Scientist: The target is acyl carrier protein from Clostridia: MVLEKVKAILSEQFDVEEDSITPDTNLSEDLEADSLDVVDLLMSIEDEFEIEVPDEEIENIKTVDQLVKYIEANMK

The starting minibinder is: PSFDDLTPAEQAIVRRTLARIVRLIYRLMPEENAPLSGTPEGERLYRGLPPRVRPRVERLRQKLVEMVFRRRRAAQ

Predicted starting complex, target first:
Amino acid sequence: MVLEKVKAILSEQFDVEEDSITPDTNLSEDLEADSLDVVDLLMSIEDEFEIEVPDEEIENIKTVDQLVKYIEANMK
Amino acid sequence: PSFDDLTPAEQAIVRRTLARIVRLIYRLMPEENAPLSGTPEGERLYRGLPPRVRPRVERLRQKLVEMVFRRRRAAQ
Repeated sequence: MVLEKVKAILSEQFDVEEDSITPDTNLSEDLEADSLDVVDLLMSIEDEFEIEVPDEEIENIKTVDQLVKYIEANMK
Repeated sequence: PSFDDLTPAEQAIVRRTLARIVRLIYRLMPEENAPLSGTPEGERLYRGLPPRVRPRVERLRQKLVEMVFRRRRAAQ
């Protein structure tokens, strides 16, 4: 499940409980991710799902749900 | 594992990915800690990073090395 893997990655990176992460969780506002944290997260996501996220899409991803939906649309 | 423990192909992956990561950091940090413009080509990506972000980028580099290394082990 993409959501579950994303929650595990976020839990490890931001040191929060997986159960505290929901699709509505905002990366910058709720997890206090800065630009480097977003790049770090991107690196983990691309490795886990073997996808590439275009630079322009990175700026559009603000919530867990948006990230999960992008991954689902691009993974094979 | 260290960078030198990787195969040449894996090292190439790390170099390309790190260059992209640094480029993204510059893009996402547009005004404040921009690299020095007009410097010789030899002061590229890494040297242009602000001192406060270099340790975080180095940690990302090490994480990338570990991910690439782990990918090889998982394929076995």

Colleague: All structures and binding changes here are computational predictions, not observations.

Scientist: The first round pairs Leu18Phe with Val53Ile. Binder Leu18 has no lasting target contact, while Val53, in helix 3, rests against target Leu36. What happens?

Colleague: The predicted effect is positive, making this the current lead. Ile53 stays on Leu36, Phe18 stays clear, and binder Leu28 gains target Val38. The larger isoleucine may cover Leu36 better, though neither mutation is tested alone.

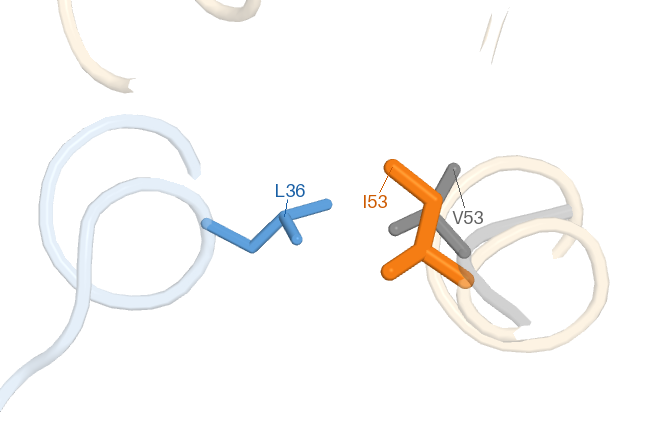
Val53Ile beside target Leu36, with the old side chain gray, the new one orange and target residues blue. Each close-up shows one of several predicted models, with close polar atoms joined by dashes; the description keeps to bonds found in a majority of the models.

Scientist: What about Met29Ala with Leu60Phe? Loop residue Met29 touches target Ser35 and Leu36; Leu60, in helix 3, touches target Asp40 and Met43.

Colleague: They are expected to hurt, so the lead stands. Phe60 additionally reaches target Leu36 and Val39, but Ala29 only grazes Ser35. Lost methionine packing or crowding by the ring could be responsible.

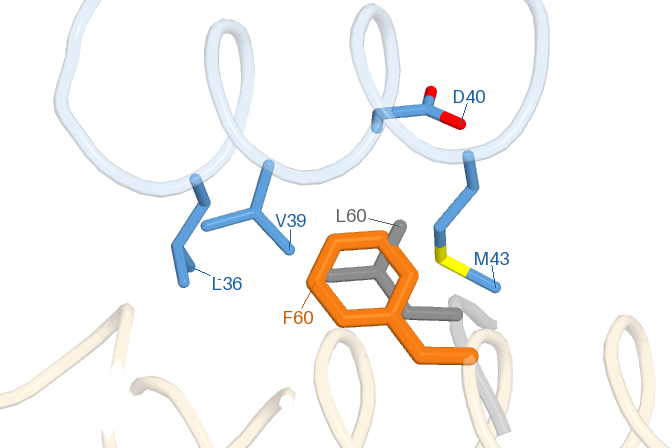
Leu60Phe with target Leu36, Val39, Asp40 and Met43.

Scientist: And Glu32Leu, at a loop position with no regular target contact?

Colleague: It is predicted to be beneficial and is carried forward. Leu32 makes no contact either, but binder Leu24 and Leu60 gain target Val39, and binder Arg27 gains target Glu56. Removing a negative charge may suit this acidic target.

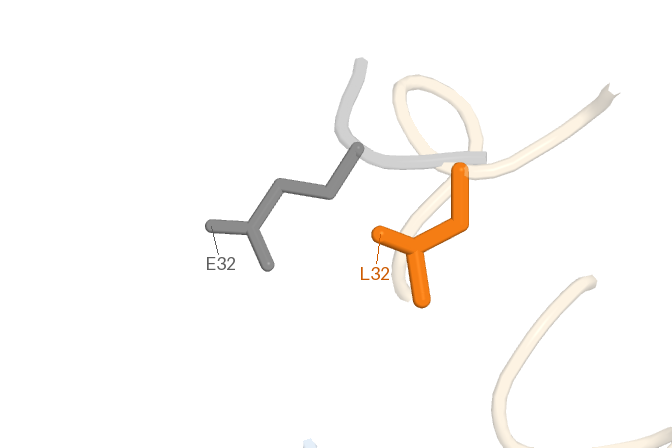
Glu32Leu, with the old binder laid onto the new pose and no target residue close enough to draw.

Scientist: Next come Glu41Ser in a loop and Arg44Glu in helix 2, both off the interface.

Colleague: These are expected to help, and both join the lead. Neither new residue reaches the target, although binder Met29 packs against target Leu36. Any benefit is presumably indirect.

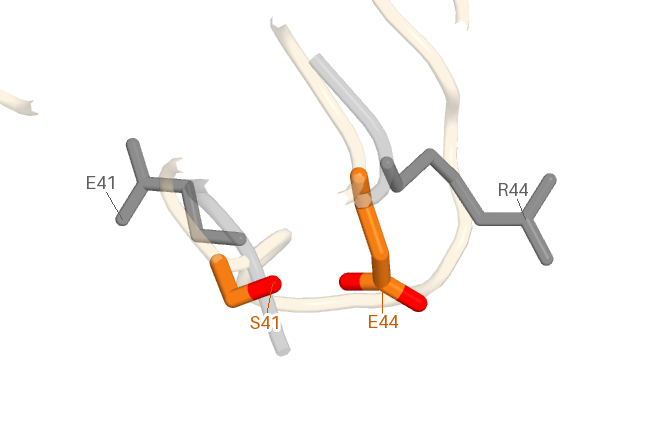
Glu41Ser and Arg44Glu, with no target residue close enough to draw.

Scientist: Does Gly48His matter? That helix 2 glycine doesn't engage the target.

Colleague: It is predicted to be neutral and isn't kept. The histidine also stays clear, and binder Leu28 loses target Val38 at no evident cost.

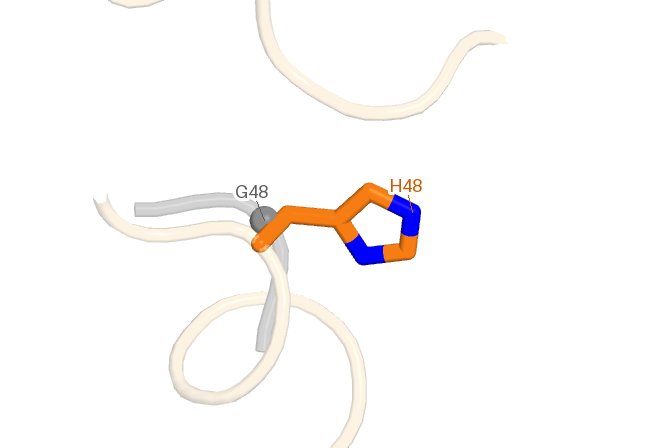
Gly48His, with no target residue close enough to draw.

Scientist: How about Ala34Pro, in a loop and without a target partner?

Colleague: The predicted effect is negligible, so alanine stays. Proline adds no contact, and the loop apparently tolerates its rigidity.

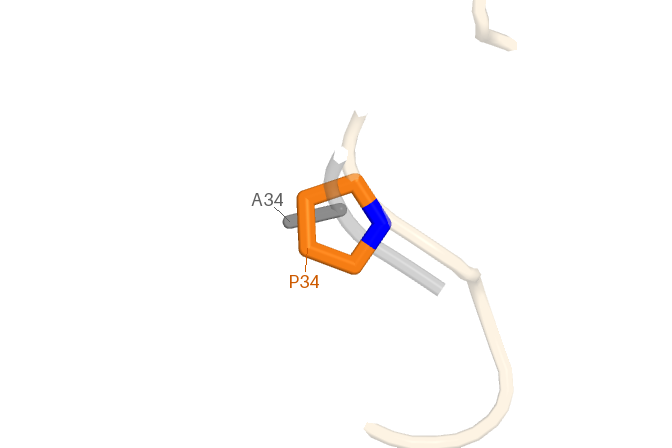
Ala34Pro, with no target residue close enough to draw.

Scientist: Now Ile25Ser with Arg70Met. Ile25, in helix 1, lies against target Leu36, and Arg70, in helix 3, forms a salt bridge with target Asp47.

Colleague: The predicted effect is strongly negative, and both are dropped. Ser25 merely brushes target Leu36 and Val39, while Met70 loses the bridge. A small polar serine probably covers that hydrophobic patch poorly, but this round cannot separate the two losses.

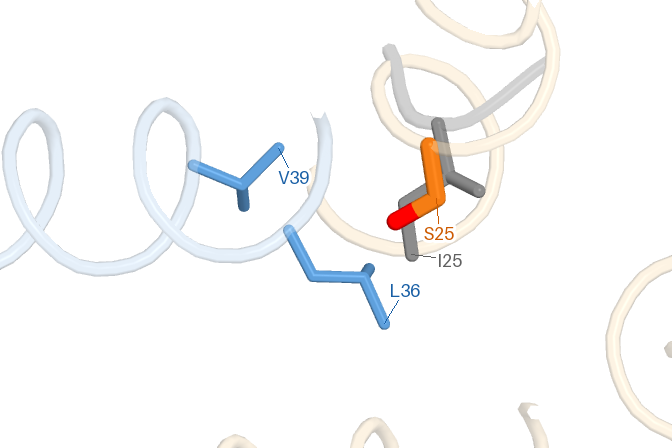
Ile25Ser with target Leu36 and Val39.

Scientist: What of Leu24Ile with Arg71Glu? Leu24, in helix 1, touches target Val39, Asp55 and Ile58; Arg71, in helix 3, pairs with target Asp47.

Colleague: Together they are predicted to be neutral, leaving the lead unchanged. Ile24 retains Asp55 and Ile58 but loses Val39, and Glu71 puts a negative charge near Asp47. Tolerating that reversal suggests the Arg71 bridge contributes little.

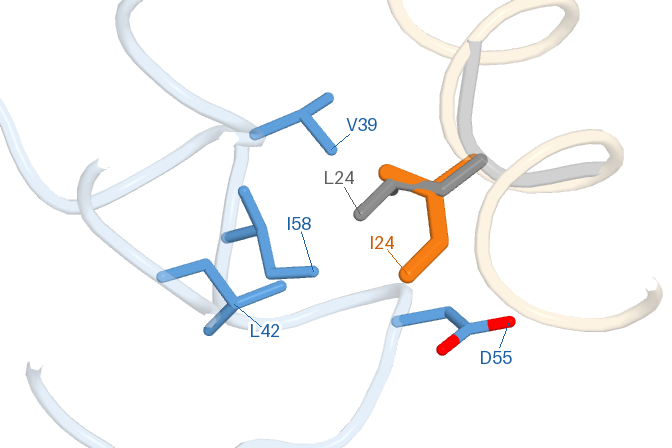
Leu24Ile with target Val39, Leu42, Asp55 and Ile58.

Scientist: And Arg71Asn alone, replacing that same partner of target Asp47?

Colleague: It is expected neither to help nor to hurt, so arginine remains. Asn71 hydrogen-bonds to Asp47, and a positive charge again seems optional here.

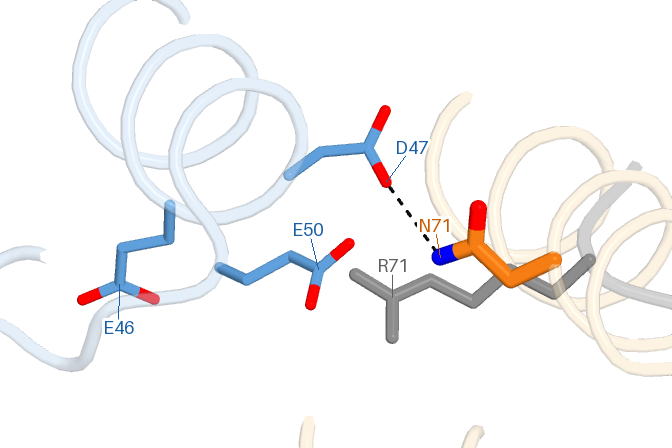
Arg71Asn with target Glu46, Asp47 and Glu50.

Scientist: Consider Tyr46Phe in helix 2 with Glu66Arg and Val68Ala in helix 3. None of those binder residues holds onto the target.

Colleague: The combination is predicted to be beneficial and becomes the current lead. The replacements make no lasting contacts either. Target Met43 gains binder Leu64 and loses Met67, while binder Arg27 and Leu28 shed some packing. Glu66Arg may improve charge complementarity, but the contacts don't explain the gain.

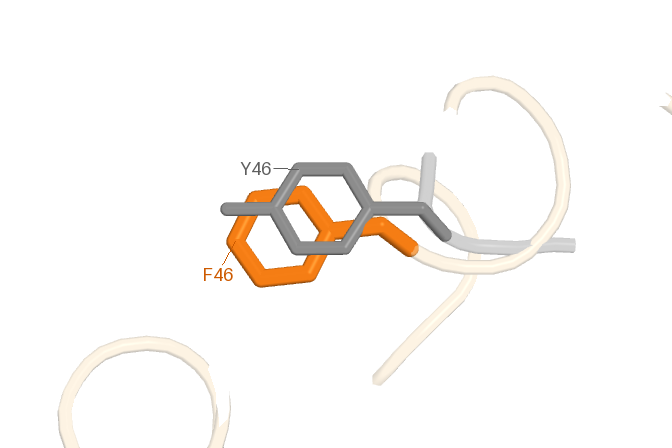
Tyr46Phe, with no target residue close enough to draw.

Scientist: What does Arg70His do, given that arginine's bridge to target Asp47?

Colleague: The predicted effect is neutral, and it isn't adopted. His70 has no stable contact, so this bridge looks dispensable. That points to Ile25Ser as the likelier problem in the earlier pair.

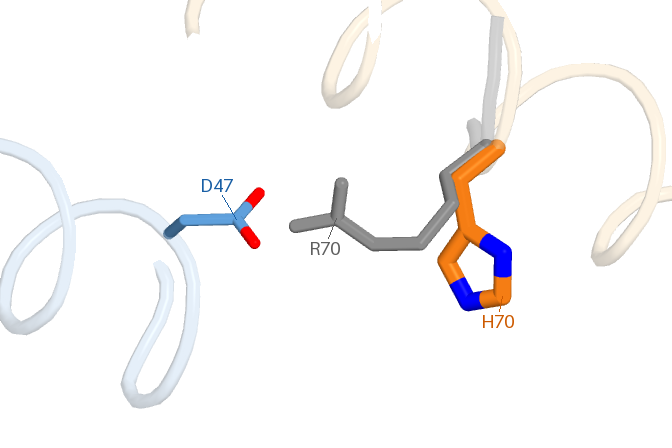
Arg70His with target Asp47.

Scientist: Then Ile25Met, Arg27Trp and Ser37Leu? Ile25 touches target Leu36. Arg27, in helix 1, rests on target Glu56 and bridges to Glu59, while loop residue Ser37 has no partner.

Colleague: They are expected to hurt badly and are discarded. Met25 still meets Leu36, Trp27 lies against Glu59 without a salt bridge, and Leu37 stays clear. Binder Leu24 also loses target Val39. The new shapes may unsettle helix 1, though no single mutation can be blamed.

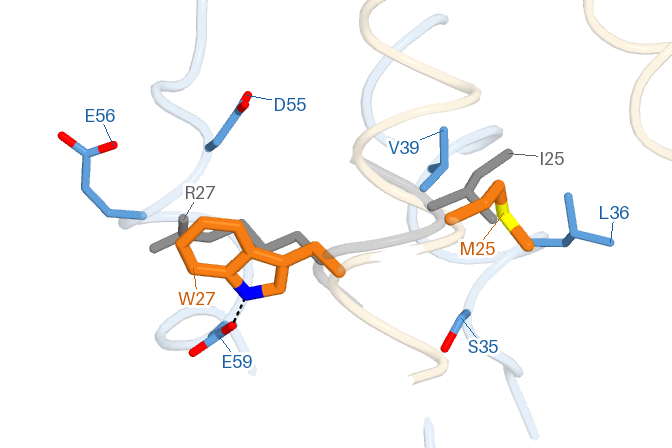
Arg27Trp and Ile25Met with target Ser35, Leu36, Val39, Asp55, Glu56 and Glu59.

Scientist: How do Leu24Lys and Leu28Lys fare in helix 1? Leu24 touches target Val39 and Asp55; Leu28 touches target Ile58 and hydrogen-bonds through its backbone to Ser35.

Colleague: They are predicted to be strongly deleterious, so the leucines stay. Lys24 keeps its packing and adds a bridge to Asp55, while Lys28 keeps the hydrogen bond but packs against Ser35 instead of Ile58. Binder Arg20 loses target Glu46 and Val53, and Arg27 loses its Glu59 bridge. Charges in this partly hydrophobic site probably disrupt neighboring interactions, even on an acidic target.

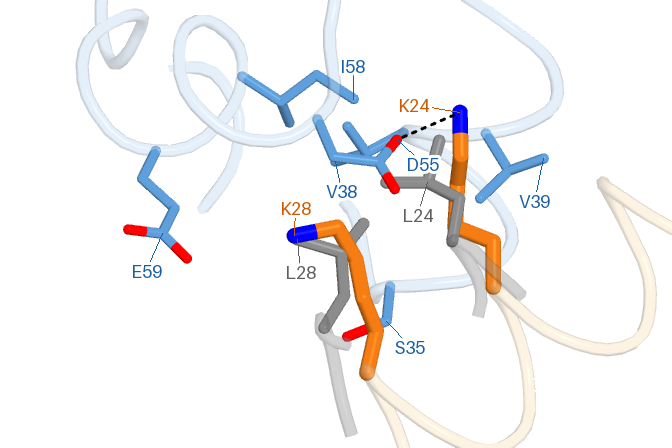
Leu28Lys and Leu24Lys with target Ser35, Val38, Val39, Asp55, Ile58 and Glu59.

Scientist: What about Arg20Asn with Arg71Lys? Arg20, in helix 1, bridges to target Glu46 and Asp55 and hydrogen-bonds to the backbone of target Val53. Arg71 pairs with target Asp47.

Colleague: The predicted effect is negative, and the lead holds. Lys71 preserves its bridge, but Asn20 loses all of arginine's partners. Since position 71 tolerates other changes, the short, uncharged asparagine is the likely cause.

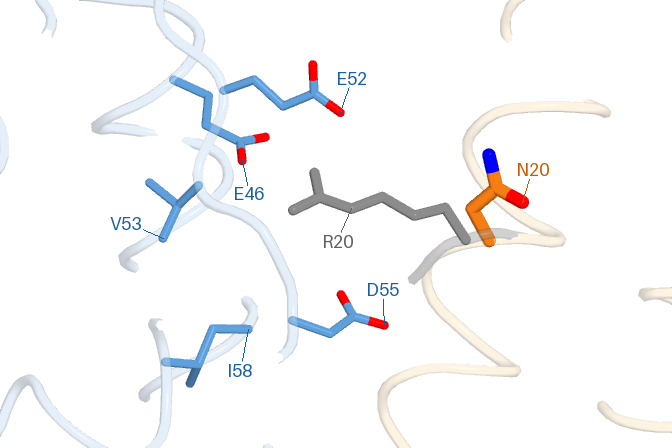
Arg20Asn with target Glu46, Glu52, Val53, Asp55 and Ile58.

Scientist: And Ile25Val with Arg27Phe, where isoleucine meets target Leu36 and arginine meets target Glu56 and Glu59?

Colleague: This pair is predicted to be neutral and isn't retained. Val25 remains on Leu36, and Phe27 packs against target Asp55 and Glu59. Valine preserves a branched hydrophobic shape, and the ring's packing may offset the lost bridge.

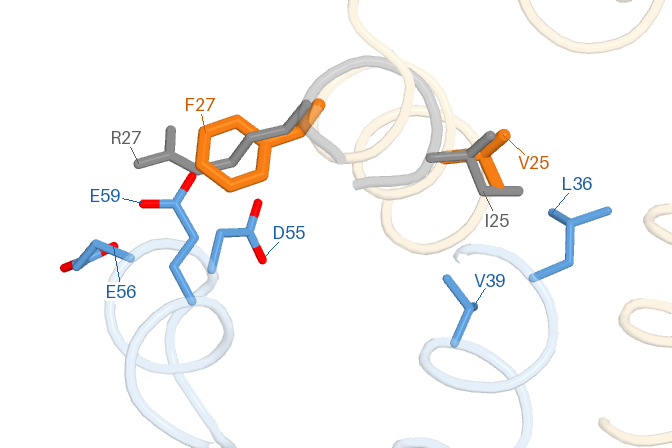
Arg27Phe and Ile25Val with target Leu36, Val39, Asp55, Glu56 and Glu59.

Scientist: What if Arg27Asp replaces that same partner of target Glu56 and Glu59?

Colleague: It is expected to hurt, so Arg27 stays. Asp27 loses both contacts and sits near target Asp55, where like charges probably repel.

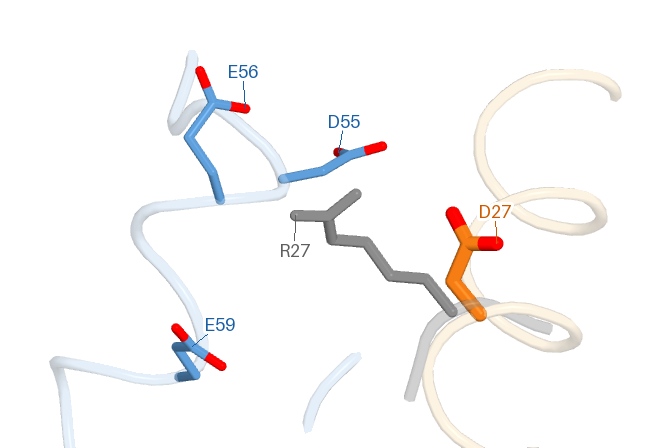
Arg27Asp with target Asp55, Glu56 and Glu59.

Scientist: Which design comes out best overall?

Colleague: The one carrying Leu18Phe, Glu32Leu, Glu41Ser, Arg44Glu, Tyr46Phe, Val53Ile, Glu66Arg and Val68Ala. It is predicted to bind far better than the start, with a confidently modelled interface, although among the mutated residues only Ile53 touches the target. Its sequence is: PSFDDLTPAEQAIVRRTFARIVRLIYRLMPELNAPLSGTPSGEELFRGLPPRIRPRVERLRQKLVRMAFRRRRAAQ

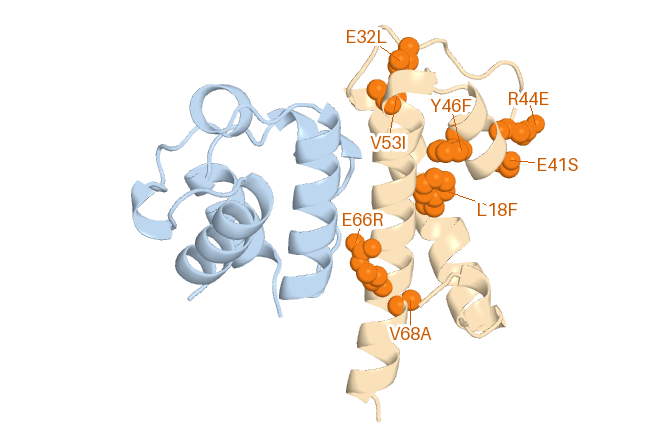
The final complex, with the target pale blue, the binder pale orange and side chains that differ from the start as orange spheres.

Scientist: So what does this target want from a binder?

Colleague: The predictions favor a hydrophobic center bordered by positive charges. Binder Ile21, Leu24, Ile25, Leu28, Ile53, Val57, Leu60 and Leu64 cover target Leu36, Val39, Met43 and Ile58, with branched aliphatic side chains looking safest.

Around them, arginine is favored at binder position 20, facing target Glu46 and Asp55. Binder Arg56 pairs with target Asp34 and Asp37, and Lys63 with Asp40, though neither is varied. Position 27 suits arginine and tolerates phenylalanine alongside Val25, while the bridges from positions 70 and 71 each seem optional. Away from the interface, removing acidic residues may help.

The predictions argue against an acid at position 27, lysines at 24 and 28 together, and probably serine at 25 or a short side chain at 20. They also disfavor Ala29 with Phe60, and Met25 with Trp27 and Leu37.